A lone cysteine sits among the helices that form a binding site on a TetR/AcrR family transcriptional regulator from Metabacillus fastidiosus. A 71-residue minibinder lays two helices across this site.

Target: MSGLRELKKEQTKQKIIHYAKELFLKKGFQHVKTSEIARGIGIAEGTLFNYFSSKGELFIATILPDFNINPYKTSIENPAIKINKQTIVEEIINIIDYYLRELITVDKSLLREFLSVAYSMNEANSEAARRGLMKADRMILQDLQQFLEYVQQSAYVKIKIDIEIFIECILSFSLLQFNKYVYDEQFSYQNMLDQLRKQLNFIMDNY

Starting binder: SDDDEKQYKIAKKAFELAQSYLKELMKALKDMDDDDEDKKVIKYMARRAAVSIAFFMDKMEELEKKMKKKS

All structures and outcomes here come from computational prediction, and none has been confirmed by experiment. Each variant makes replacements in the parent sequence, the best binder so far, and is compared with it.

## Variant 1: position 6

What does histidine in place of Lys6 do? This first-helix lysine only grazes the target's Asn206 and Tyr207.

Result: Predicted affinity falls. No reliable pose emerges, and such light contacts do not explain the loss.

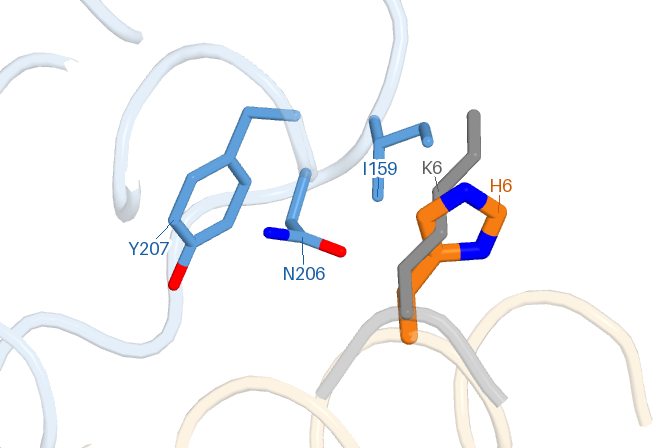
Histidine (orange) in place of Lys6 (gray), with target residues Ile159, Asn206 and Tyr207 (blue). In every panel, a dashed line is a polar contact in that particular model; some don't hold up in repeat predictions, and the text doesn't count them.

## Variant 2: positions 21, 38, 48 and 55

What about isoleucine in place of Tyr21, glycine in place of Asp38, methionine in place of Arg48 and glutamate in place of Phe55? Tyr21 hydrogen-bonds to target Asn179, Asp38 touches target Tyr183, Arg48 forms a salt bridge with target Glu168, and Phe55 covers target Glu164, Ile165 and Glu168.

Result: A large predicted loss, with no dependable pose. Removing a salt bridge while adding negative charge beside two glutamates may contribute.

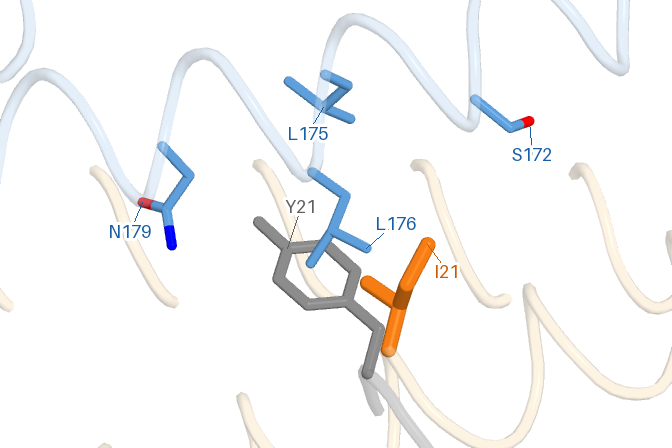
Isoleucine in place of Tyr21, with target Leu176 and Asn179.

## Variant 3: positions 9, 21, 41 and 45

How does the binder fare with asparagine in place of Lys9, leucine in place of Tyr21, tryptophan in place of Val41 and histidine in place of Met45? Lys9 brushes target Asn206, Tyr21 and Met45 meet target Asn179, and Val41 nestles among target Leu115, Tyr119 and Tyr183.

Result: It is predicted to bind worse, and its placement is uncertain. Tryptophan may crowd the valine's niche, though no replacement is isolated.

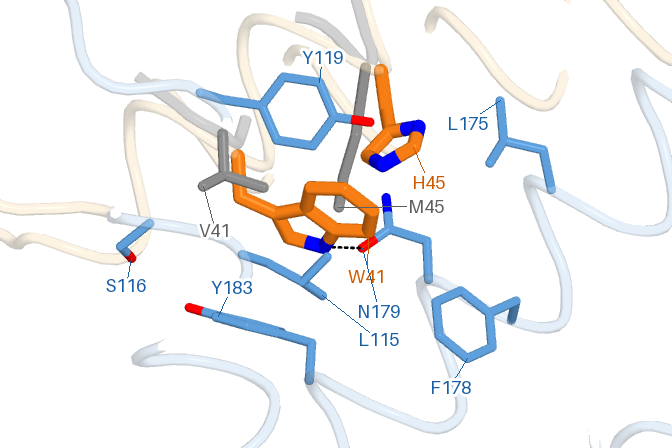
Tryptophan in place of Val41 and histidine in place of Met45, with target Tyr119, Asn179 and Tyr183.

## Variant 4: positions 3, 7, 24 and 37

What follows from tyrosine in place of Asp3, aspartate in place of Gln7, tyrosine in place of Glu24 and glutamine in place of Glu37? Asp3 skims target Lys160, Gln7 touches target Asp162 and hydrogen-bonds to target Tyr207, and Glu24 has no consistent partner. Loop residue Glu37 makes a backbone hydrogen bond with target Ser116.

Result: Predicted affinity drops, and the pose is unresolved. Repulsion between the new aspartate and target Asp162 is one possibility.

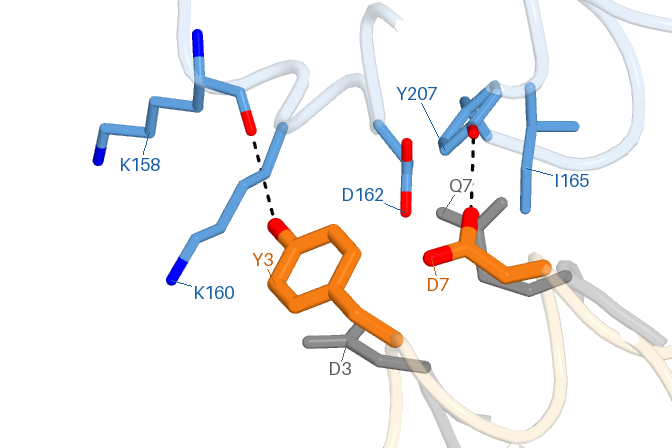
Aspartate in place of Gln7 and tyrosine in place of Asp3, with target Lys160, Asp162 and Tyr207.

## Variant 5: position 56

Does lysine in place of Phe56 help? This second-helix ring rests on the target's Glu168 and Cys169.

Result: The variant is predicted to bind far worse, with no trustworthy pose. Despite the nearby acid, the cysteine patch probably prefers a nonpolar cover.

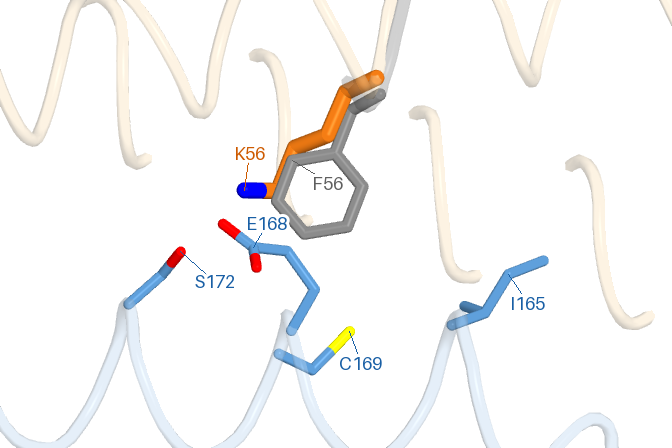
Lysine in place of Phe56, overlaid on the parent's pose, with target Glu168 and Cys169.

## Variant 6: position 14

What happens with glutamate in place of Ala14, a first-helix residue lightly touching target Cys169 and Phe173?

Result: A predicted loss. The pose is uncertain, but burying a longer, charged side chain here is plausibly costly.

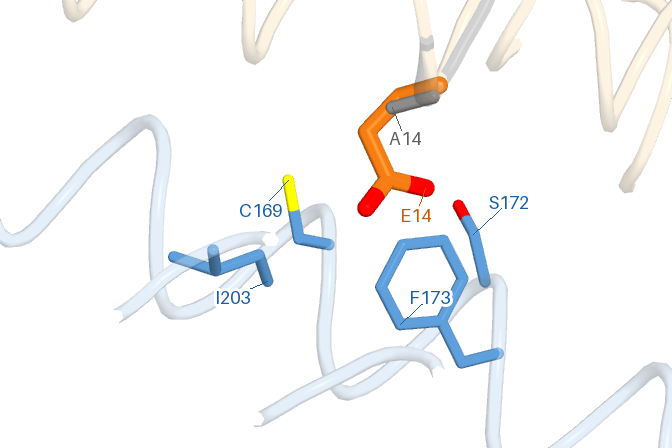
Glutamate in place of Ala14, overlaid on the parent's pose, with target Cys169 and Phe173.

## Variant 7: positions 24, 44, 55 and 56

What comes of aspartate in place of Glu24, phenylalanine in place of Tyr44, methionine in place of Phe55 and tyrosine in place of Phe56? Glu24 lacks a regular contact, Tyr44 leans on target Tyr119, and the phenylalanines cover target Glu164, Ile165, Glu168 and Cys169.

Result: Predicted affinity falls steeply, leaving no reliable pose. The phenylalanine pair may resist even mild changes, although the other replacements could contribute.

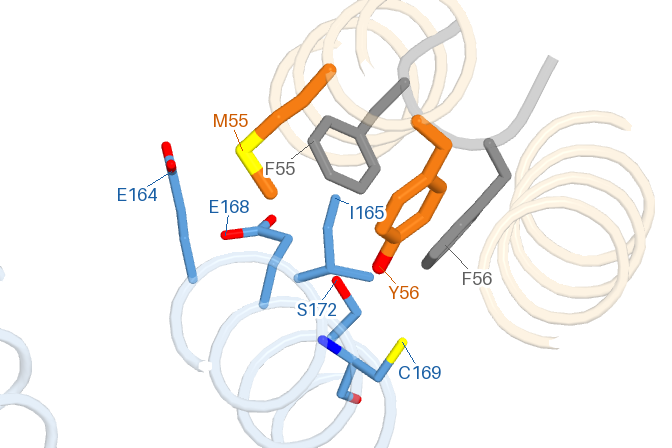
Tyrosine in place of Phe56 and methionine in place of Phe55, with target Ile165, Glu168 and Cys169.

## Variant 8: position 42

Does phenylalanine in place of Ile42 help? This second-helix isoleucine lies against target Tyr183.

Result: A large predicted gain makes this the parent sequence. Phe42 keeps the same partner, and binder Asp3 now reaches target Ile159. An aromatic ring probably gives the tyrosine a broader packing surface.

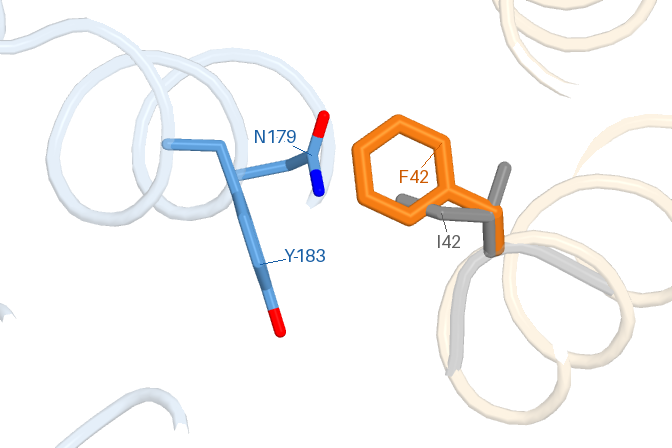
Phenylalanine in place of Ile42, with target Asn179 and Tyr183.

## Variant 9: position 41

Next door, what does leucine in place of Val41 do? The valine contacts target Leu115, Tyr119 and Tyr183.

Result: Predicted affinity falls sharply. Leucine keeps the first two partners but loses Tyr183, suggesting that compact valine fits this niche better.

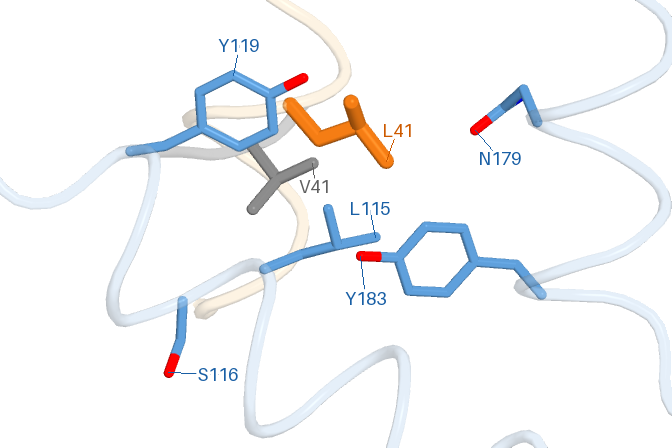
Leucine in place of Val41, with target Leu115, Tyr119 and Tyr183.

## Variant 10: position 3

How about proline in place of Asp3, which touches target Ile159 from the start of the first helix?

Result: The variant is predicted to bind better and becomes the parent sequence. Pro3 merely grazes target Lys160, but binder Lys6, Lys13 and Lys59 gain contacts with target Tyr207, Asn206 and Glu164, respectively. Proline often suits a helix's first turn and may steady this one.

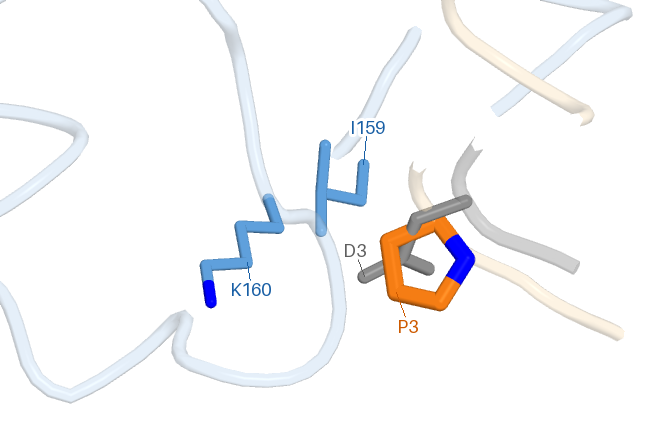
Proline in place of Asp3, with target Ile159 and Lys160.

## Variant 11: positions 10, 18, 21 and 40

What happens with valine in place of Ile10, asparagine in place of Ala18, tryptophan in place of Tyr21 and proline in place of Lys40? Ile10 meets target Ile203, Asn206 and Tyr207, while Ala18 brushes target Ser172. Tyr21 contacts target Leu176 and Asn179, and Lys40 touches target Tyr119 and Ser120.

Result: Predicted affinity rises, and all four replacements join the parent sequence. Val10 keeps the same partners, and Pro40 retains target Tyr119. Asn18 hydrogen-bonds to target Ser172, while Trp21 covers target Leu175 and Leu176, giving up the Asn179 bond. Binder Lys13 gains a hydrogen bond to the backbone of target Phe202. The new bonds and wider ring may help, but credit cannot be divided.

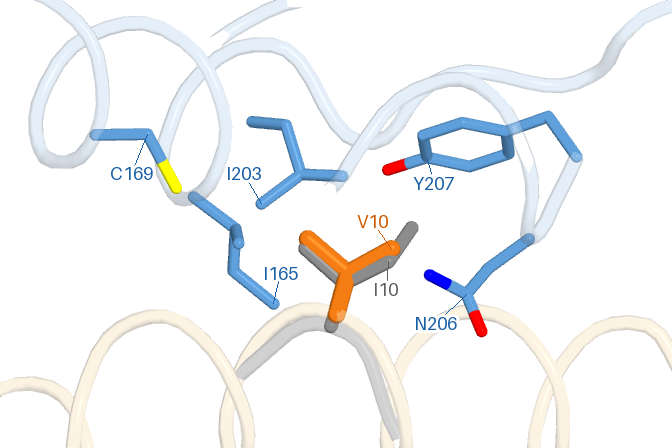
Valine in place of Ile10, with target Ile203, Asn206 and Tyr207.

## Variant 12: position 14 again

What does leucine in place of Ala14 do, now that the alanine sits against target Phe173?

Result: The predicted loss is large. Leu14 contacts target Cys169 instead, and binder Gln7, Val10 and Lys13 each lose an interaction. As with glutamate, extra bulk may keep the helix from seating.

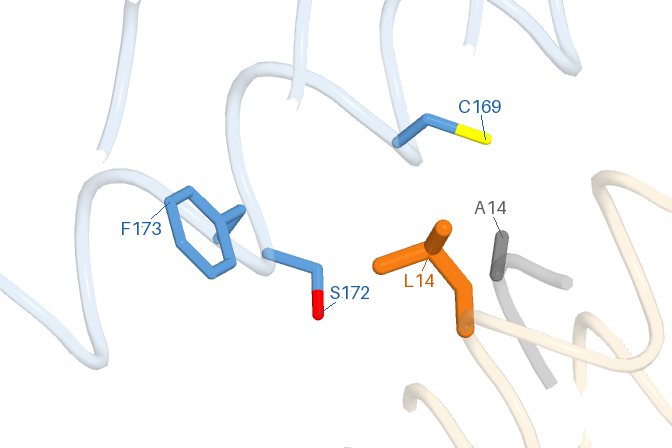
Leucine in place of Ala14, with target Cys169, Ser172 and Phe173.

## Variant 13: position 17

How does isoleucine in place of Leu17 fare? This first-helix leucine touches target Phe173 and Phe202.

Result: Predicted affinity is essentially unchanged, so the parent sequence stays. Isoleucine reaches both rings, suggesting that either branching pattern fits.

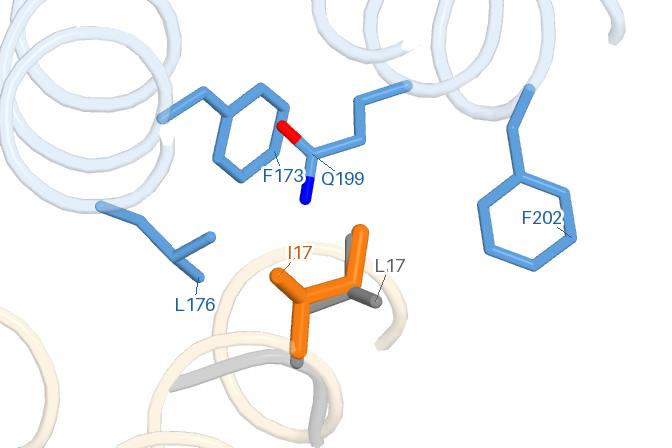
Isoleucine in place of Leu17, with target Phe173 and Phe202.

## Variant 14: position 37

What about proline in place of Glu37, the loop residue sharing a backbone hydrogen bond with target Ser116?

Result: The variant is predicted to bind about equally well and is not kept. The bond persists, presumably because it does not need the glutamate side chain.

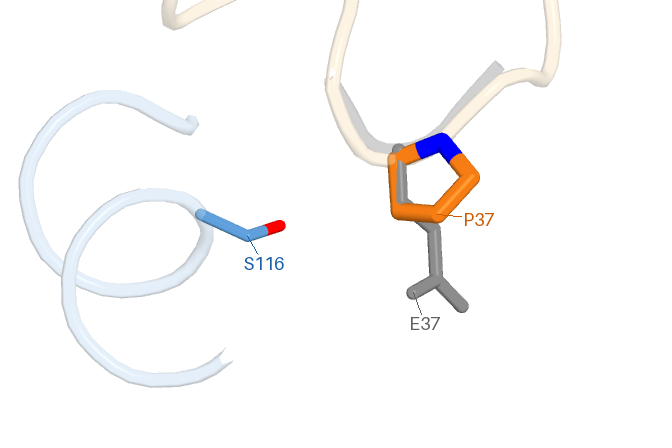
Proline in place of Glu37, with target Ser116.

## Variant 15: positions 7, 37, 38 and 55

What follows from arginine in place of both Gln7 and Glu37, glutamate in place of Asp38 and leucine in place of Phe55? The first three contact target Asp162, Ser116 and Tyr183, respectively, while Phe55 spans target Glu164, Ile165 and Glu168.

Result: Predicted affinity falls heavily. Arg7 still meets target Asp162, but Arg37 and Glu38 lose steady contact, Leu55 keeps only target Glu168, and binder Lys13 loses its hydrogen bonds. These losses may add up.

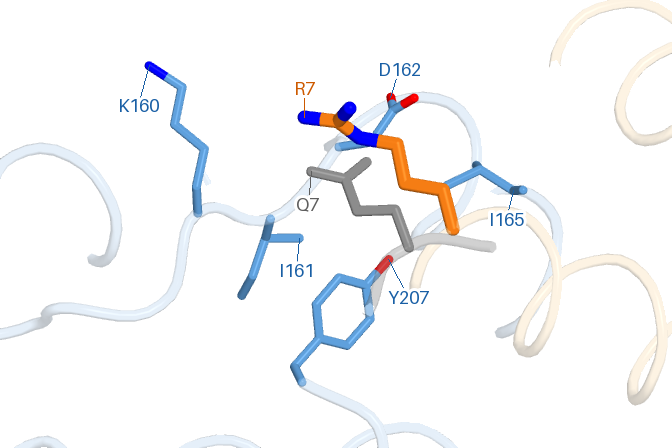
Arginine in place of Gln7, with target Asp162 and Tyr207.

## What the predictions favor

The best design overall: SDPDEKQYKVAKKAFELNQSWLKELMKALKDMDDDDEDKPVFKYMARRAAVSIAFFMDKMEELEKKMKKKS

It carries Pro3, Val10, Asn18, Trp21, Pro40 and Phe42, has a confidently modelled interface, and is predicted to bind far better than the start.

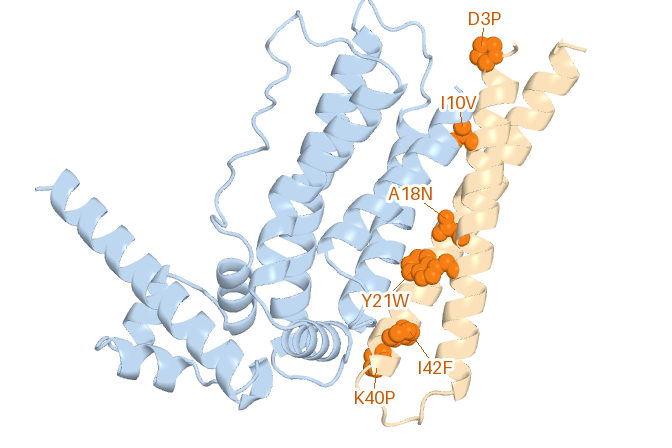
The final complex, with the target pale blue, the binder pale orange and changed side chains as orange spheres.

On the binder's first helix, the predictions favor proline at position 3, small alanine at 14, and leucine or isoleucine at 17 against target Phe173 and Phe202. Val10, hydrogen-bonding Asn18 and aromatic Trp21 are supported only as a group with Pro40.

On the second helix, they favor compact Val41 and aromatic Phe42 against target Tyr183, with Phe55 and Phe56 covering the patch around target Ile165 and Cys169. Binder Arg48 and Lys59 supply positive charge for target Glu168 and Glu164, though neither is tested alone. The predictions argue against extra bulk at 14 or 41, and against disturbing the phenylalanine pair, particularly with a charge at 56.